Client: How does a small protein grip a site where greasy side chains lie among polar groups that water already satisfies? My target is an SCP domain-containing protein from Myxococcota.

Target: MKTMRWWFVAVLLGTAACGDADAGMDGCSDPELEVCQVFALVNEERAAAGLPAYTWNRELGISAQLHADDMVDQSYFSHTSLDGRTFDQRMRDAGYDGGPRGENIALGQRSAEQVMGDWMDSDGHRRNILSSNSNEIGVGFLDNRWVQNFGFADRSGE

Starting minibinder: QGFVITIDEEEEKKFKKRFLEFAEKNGSPKSLKEEYEKLEKKDPDSKEAKLFLIYLEHYEKLKNK

In silico complex, binder last:
Amino acid sequence: MKTMRWWFVAVLLGTAACGDADAGMDGCSDPELEVCQVFALVNEERAAAGLPAYTWNRELGISAQLHADDMVDQSYFSHTSLDGRTFDQRMRDAGYDGGPRGENIALGQRSAEQVMGDWMDSDGHRRNILSSNSNEIGVGFLDNRWVQNFGFADRSGE
Amino acid sequence: QGFVITIDEEEEKKFKKRFLEFAEKNGSPKSLKEEYEKLEKKDPDSKEAKLFLIYLEHYEKLKNK
């Protein structure tokens, strides 16, 4: 049995150029941020399944973080915001220009490892993480709310 | 072990439908609270009990707006 996912791995691209950027930065490489830890663990799971890595998308990160913030600030837990918006509307409102594909949420987990384990143990959540129909992700975290937003965009030509 | 839960979109859709049907048939905030207390007494750590509490609190915010 192999040791482990703990062994990585700095994403080198953009680290110097993105030093001043928030968690929505290219590659989300700060090991101290919970959202970056989740992003890394997602791509570990995808690599283990033989899938291409998800790319971090800034607007998906904004969408996910704002939903986590709102769920904390207004004390609720749902895929539907209290104002009636679904994840696809939140992603569009954050400026995402790809196709919305899914959302995972969690409440109460105290680490990226715990929330990833719980999501991977759930068929619906695991399908979003291991999807062949998505290529972009953003992650949000505040207090005890965790959010992943998944999308697809063809960026070939960028 | 603290209150820990995940819910995917399809799980939430199904639970929301069941919850709203229960609320329509049983009608009152008191009946909803009594149902939560029953679920909690049976198993407070069950996903069903946790979701019922979340939806009861969510429902009350929507009803009181």

Consultant: It has to cover the greasy parts and replace the hydrogen bonds it takes from water. This 65-residue binder lays a strand along the target's Ile105 to Leu107, with its first and third helices against the target's loop around Phe77. Every structure and effect here is computed, and none is measured. Mutations are always in the binder, and the partners they touch are in the target.

Client: What do F3Y, E12S and I54Y do to the starting design?

Consultant: Phe3 rests on the target's Leu107 and Ile54 on Phe77, while Glu12 hydrogen-bonds to Ser78 and the His79 backbone. Predicted binding is greatly reduced, with no reliable pose. Serine may be too short for those bonds, or tyrosine too bulky beside Phe77.

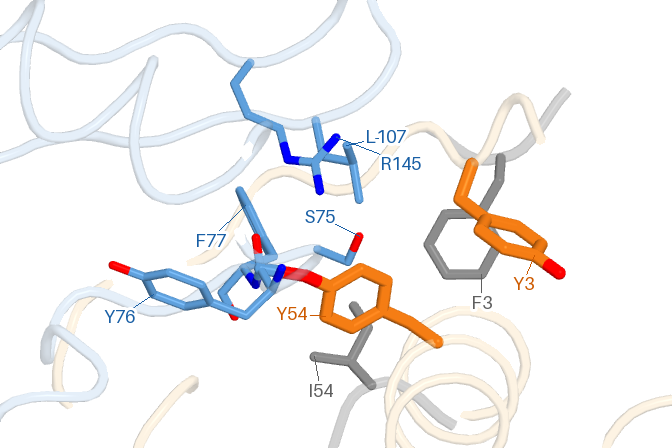
I54Y and F3Y near the target's Phe77 and Leu107, with old side chains gray, new ones orange and target residues blue. Each close-up shows one of several predicted models, with close polar atoms joined by dashes; the text follows the consensus of the predictions, so the two can differ.

Client: And E12Q with Y55V?

Consultant: Glu12 holds the target's Ser78 and His79, and Tyr55 only grazes Ser78. Predicted binding is sharply reduced, and the binder cannot be placed confidently. Glutamine keeps the length but loses the charge, which may matter, though shrinking Tyr55 could also unsettle the binder's fold.

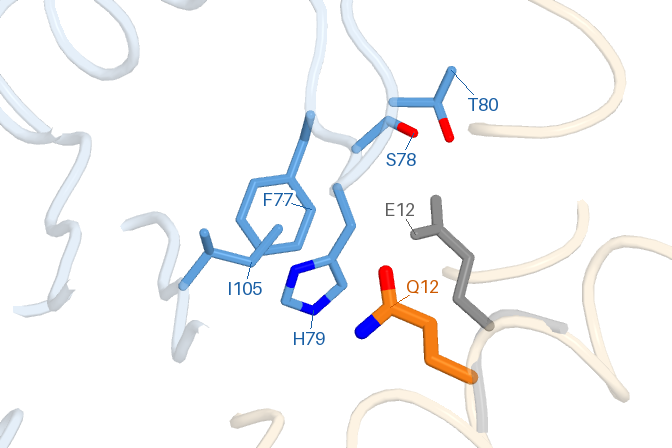
E12Q, laid onto the earlier pose, beside the target's Ser78 and His79.

Client: What about I5H with I54Y?

Consultant: Both isoleucines touch the target's Phe77. Ile5 also meets Leu107, through packing and a backbone hydrogen bond. The result is greatly reduced predicted binding and an uncertain pose. Two rigid, partly polar rings probably fit this greasy patch poorly.

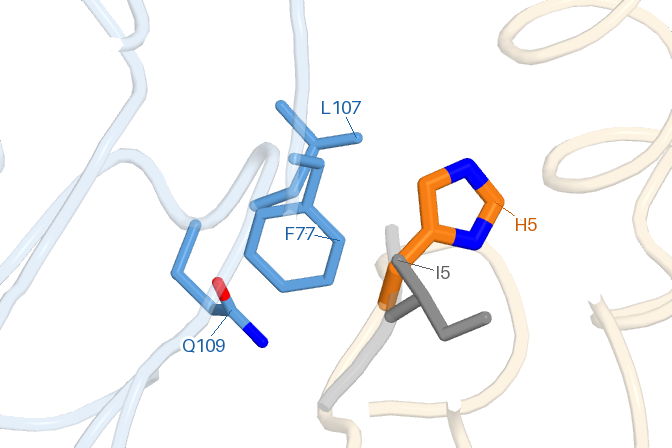
I5H with the target's Phe77, Leu107 and Gln109.

Client: How do V4T, E9K and I54V fare?

Consultant: Val4 lies against the target's Gly108 and Gln109, Glu9 against His79 and Phe87, and Ile54 against Phe77. Predicted binding is reduced. Thr4 and Val54 keep those partners, and the binder's His58 gains Tyr76, but Lys9 loses His79. That loss or the smaller side chain at 54 could be responsible.

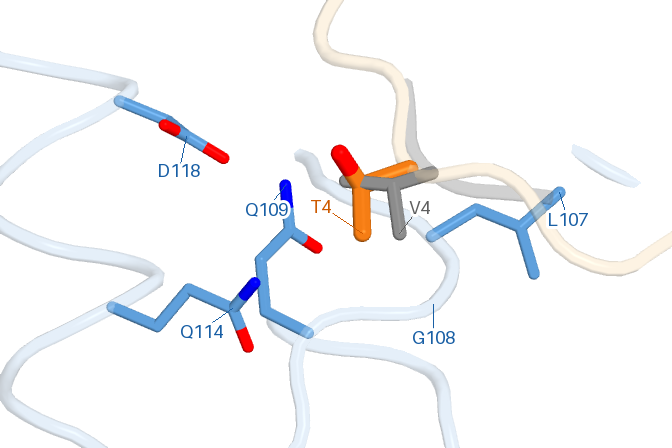
V4T near the target's Gly108, Gln109 and Asp118.

Client: Suppose we take V4D and D8Q?

Consultant: Val4 covers the target's Gly108 and Gln109. Asp8 touches Gly124 and His125, bonding to the latter through its backbone. Here predicted binding is heavily reduced, and no dependable pose emerges. Aspartate at 4 might be repelled by the target's nearby Asp118.

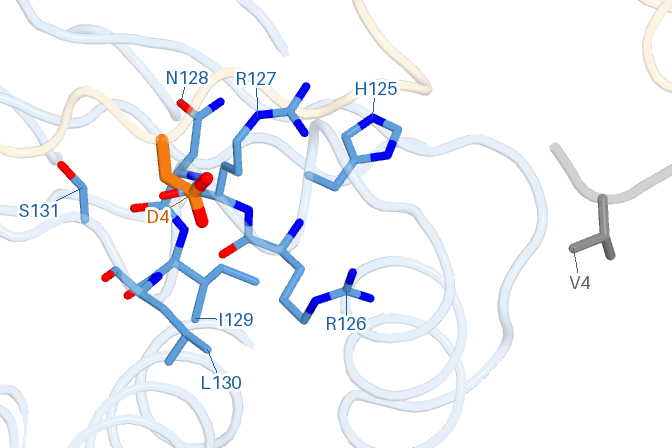
V4D, laid onto the earlier pose, with the target's His125 to Ser131.

Client: What comes of F3Q, E11D and E12R?

Consultant: Phe3 contacts the target's Leu107, Glu11 brushes His125, and Glu12 bonds to Ser78 and His79. Predicted binding is far reduced, without a trustworthy pose. Arginine cannot accept hydrogen bonds as glutamate does, and glutamine gives up a greasy ring, so either could contribute.

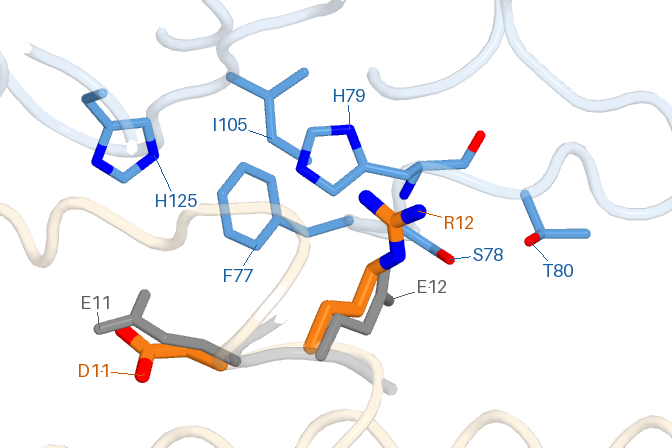
E12R and E11D, laid onto the earlier pose, near the target's Ser78, His79 and His125.

Client: And I5V with I7V?

Consultant: Both sit in the binder's strand, Ile5 against the target's Phe77 and Leu107, Ile7 against Phe77 and Ile105. Predicted binding is improved, making this the running best. The valines keep that packing and the backbone bonds to Leu107, His79 and His125. The binder's Leu51 now reaches Phe77, and its Ile54 reaches Leu107. Valine suits a strand, and its smaller size may let the third helix settle closer.

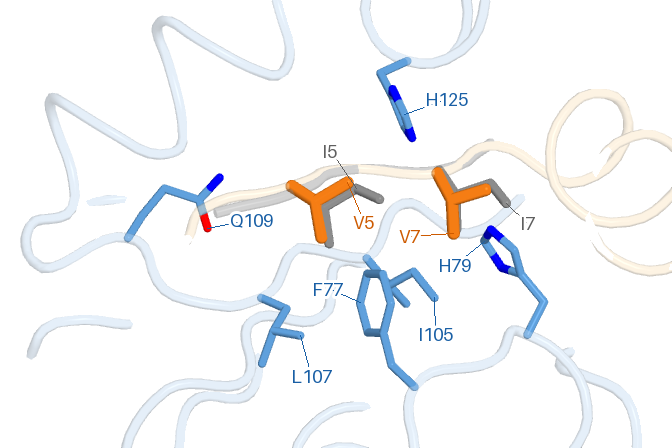
I7V and I5V with the target's Phe77, Ile105 and Leu107.

Client: Keeping those valines, what about V7H and L51M?

Consultant: Val7 and Leu51 both touch the target's Phe77, and Val7 also meets Ile105. Predicted binding is greatly reduced, leaving the pose unresolved. Histidine may be too large and polar for a space that takes isoleucine or valine, though methionine's part is unknown.

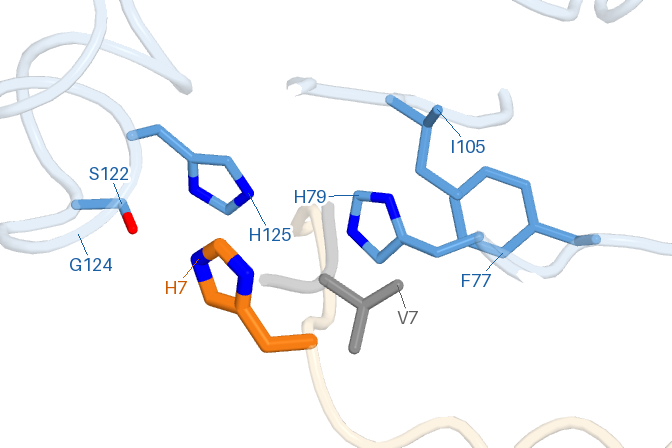
V7H among the target's Phe77, His79, Ile105 and His125.

Client: What happens with Q1L, V4T and L51E?

Consultant: Gln1 hardly reaches the target's Gln114, Val4 sits on Gly108 and Gln109, and Leu51 on Phe77. Together they leave predicted binding sharply reduced, with no credible pose. I suspect Glu51, since burying a charge against a greasy ring is costly.

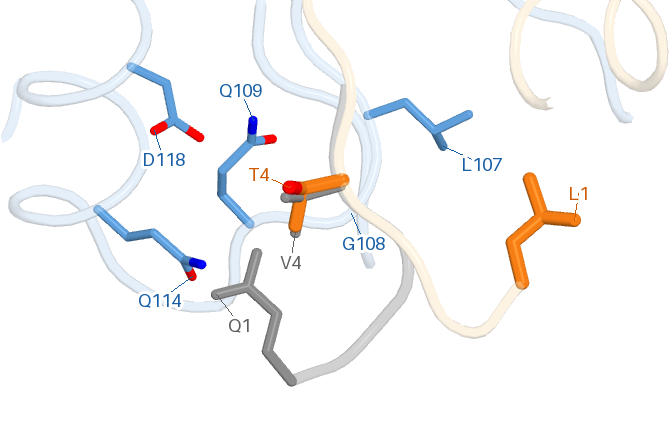
V4T and Q1L with the target's Gly108, Gln109 and Gln114.

Client: How about V4T, T6V and L62Q?

Consultant: Val4 again lies on the target's Gly108 and Gln109. Thr6 touches Ala106, Asp118 and Trp119, while Leu62 has no lasting partner. Predicted binding is improved, and all three mutations join the running best. Thr4 keeps its partners and Val6 adds His125, although the binder's Asp8 stops packing there. Swapping a hydroxyl for a methyl plausibly suits the surface by Trp119, but no mutation can take sole credit.

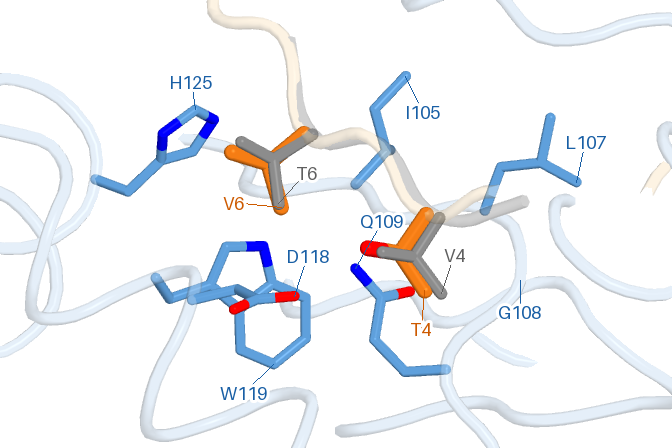
T6V and V4T near the target's Gln109, Asp118, Trp119 and His125.

Client: From there, L51R and H58L?

Consultant: In the third helix, Leu51 contacts the target's Phe77 and His58 contacts Leu82. Predicted binding is heavily reduced, and the binder's placement is uncertain. Arginine brings charge to the greasy patch, a likely cost, while leucine removes a hydrogen-bonding group.

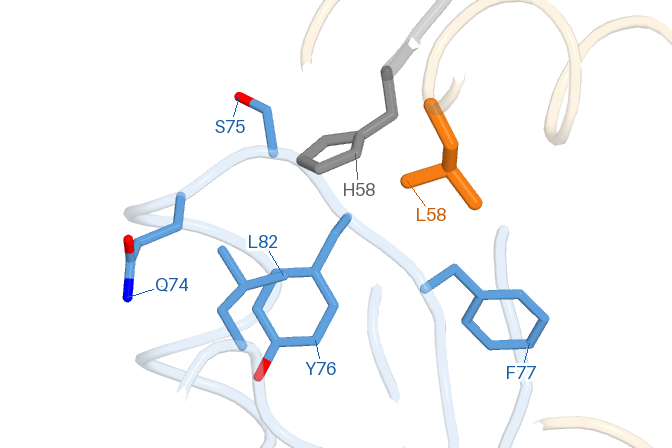
H58L, laid onto the earlier pose, near the target's Ser75, Tyr76 and Leu82.

Client: What do V5T and V7N give?

Consultant: Both valines lean on the target's Phe77, Val5 also on Leu107 and Val7 on Ile105. They give way to far reduced predicted binding, with no reliable pose. Threonine nearly matches valine's shape and asparagine is small, so polarity seems a likelier problem than bulk.

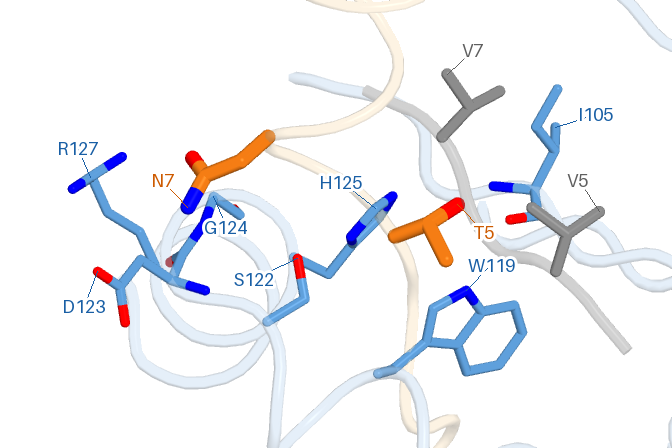
V5T and V7N, laid onto the earlier pose, with the target's Ile105, Trp119 and His125.

Client: And D8Y, E9R and E11Q?

Consultant: Asp8 bonds through its backbone to the target's His125, Glu9 touches His79 and Phe87, and Glu11 skims His125. Predicted binding is greatly reduced, and no pose is convincing. Three negative charges vanish near target histidines, and losing Asp8 might disturb the start of the binder's first helix. The contacts don't settle the cause.

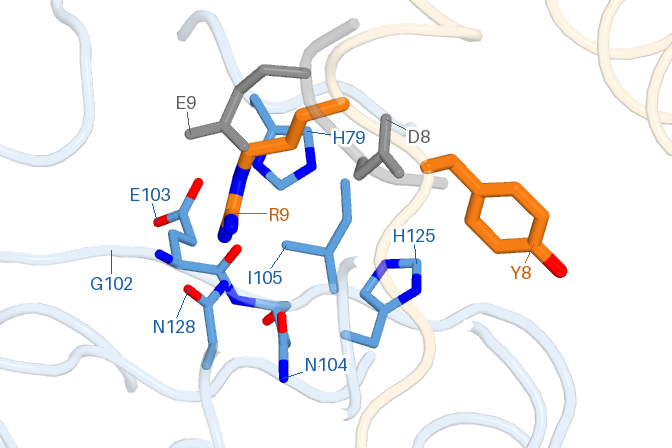
D8Y and E9R, laid onto the earlier pose, near the target's His79, Glu103 and His125.

Client: What about H58S with K61F?

Consultant: His58 rests on the target's Leu82, and Lys61 hydrogen-bonds to Ser75. With this pair predicted binding is improved, so both carry into the running best. Ser58 bonds to the Ser75 backbone and touches Tyr76, while Phe61 covers Gln74 and Ser75. The binder's Gln62 gains a bond to the Gln74 backbone and its Thr4 one to Asp118, though its Val5 stops packing on Leu107. A small hydroxyl side chain may let the helix approach the loop, with the ring adding cover.

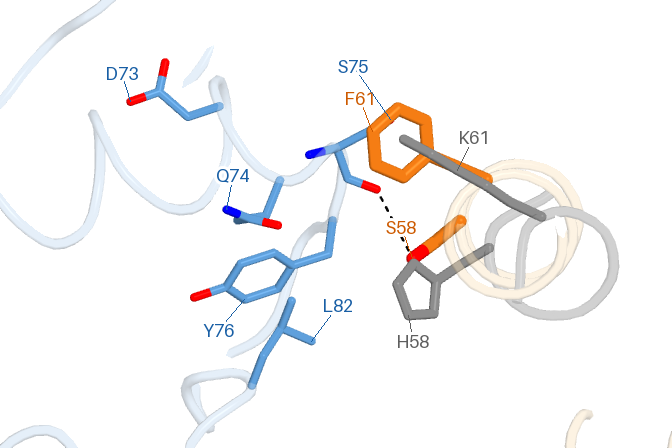
H58S and K61F beside the target's Gln74, Ser75, Tyr76 and Leu82.

Client: How do V5Q and V6H fare?

Consultant: Val5 touches the target's Phe77 and makes backbone bonds to Leu107 and Gln109. Val6 meets Ala106, Asp118, Trp119 and His125. Predicted binding is sharply reduced, with the pose in doubt. Longer, polar side chains probably keep the strand from lying close enough for its backbone bonds.

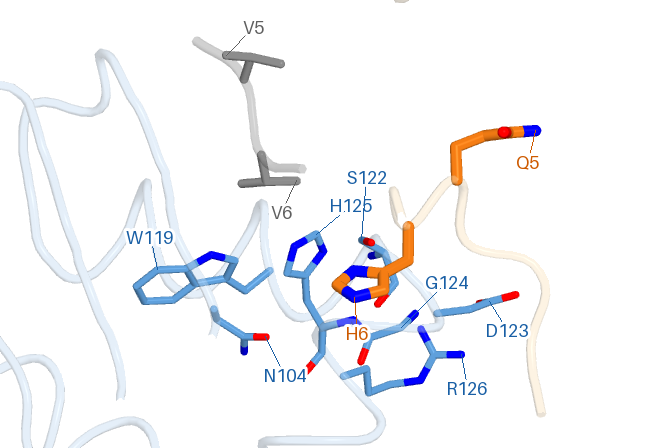
V6H and V5Q, laid onto the earlier pose, with the target's Trp119, Gly124 and His125.

Client: And E11Q, E12I and F61W?

Consultant: Glu11 grazes the target's His125, Glu12 bonds to Ser78 and His79, and Phe61 lies over Gln74 and Ser75. Predicted binding ends up greatly reduced, with no dependable pose. Isoleucine cannot supply Glu12's side-chain hydrogen bonds, a plausible cause, though tryptophan might also crowd the loop.

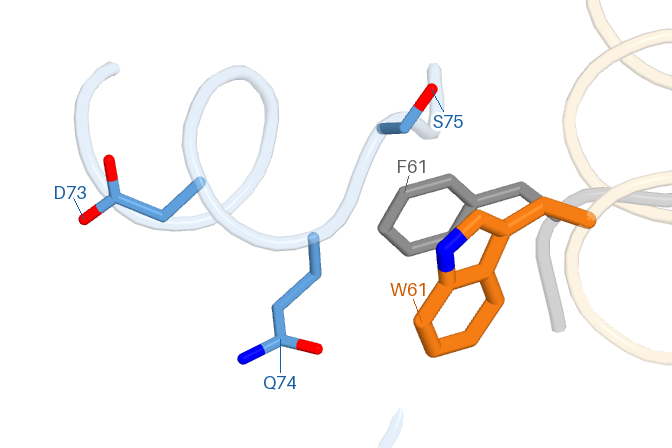
F61W, laid onto the earlier pose, by the target's Asp73, Gln74 and Ser75.

Client: What do E11R and S58Q do?

Consultant: Glu11 only brushes the target's His125, while Ser58 bonds to the Ser75 backbone and touches Tyr76. Predicted binding is heavily reduced. Arg11 has no stable partner, and Gln58 keeps Tyr76 but loses the Ser75 bond. The binder's Thr4 loses its Asp118 bond, although its Val5 packs on Leu107 again. Glutamine may be too long here, but the charge reversal could matter too.

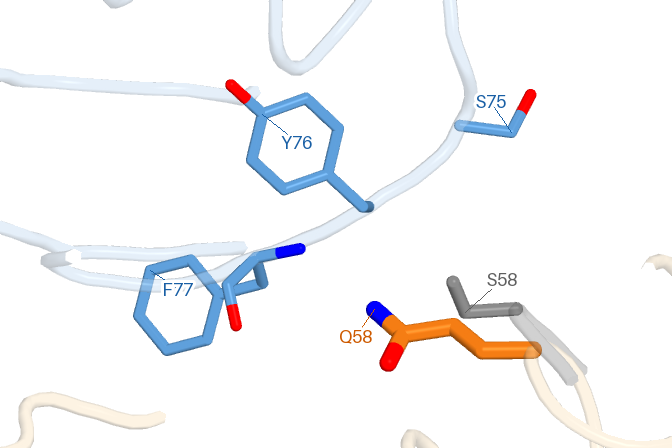
S58Q with the target's Ser75, Tyr76 and Phe77.

Client: Which design is best overall?

Consultant: The one carrying V4T, I5V, T6V, I7V, H58S, K61F and L62Q. Its predicted binding is greatly improved over the start, and its modelled interface is confident.

Sequence: QGFTVVVDEEEEKKFKKRFLEFAEKNGSPKSLKEEYEKLEKKDPDSKEAKLFLIYLESYEFQKNK

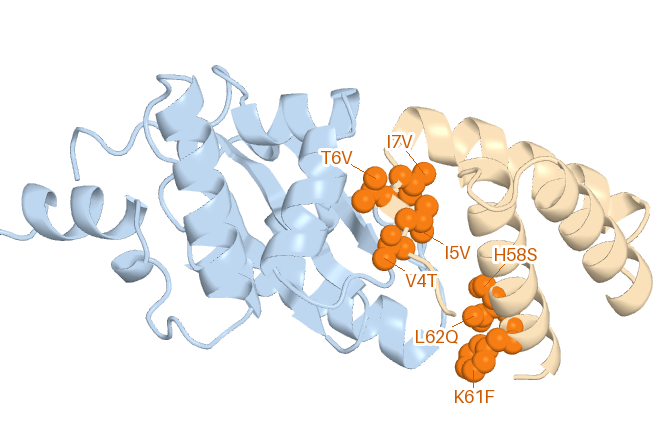
The whole final complex, target pale blue and binder pale orange, with side chains that differ from the start as orange spheres.

Client: So what does this target want from a binder?

Consultant: The predictions favor a strand with compact, greasy side chains at binder positions 5 to 7, its backbone bonded to the target's Leu107, Gln109, His79 and His125. Val5 and Val7 join Leu51 and Ile54 around the target's Phe77, while Val6 covers Trp119.

Around that core, they favor Thr4 bonding to the target's Asp118 and Glu12 bonding to Ser78 and His79, with Asp8 and Glu9 retained. Against the target's Gln74 to Tyr76, they favor a small hydrogen-bonding side chain at binder position 58, phenylalanine at 61 and glutamine at 62.

They disfavor charge, polarity or extra bulk around the target's Phe77, polar bulk in the strand, and replacing the binder's Glu12. Because every design changes several residues, these preferences are inferred from combinations.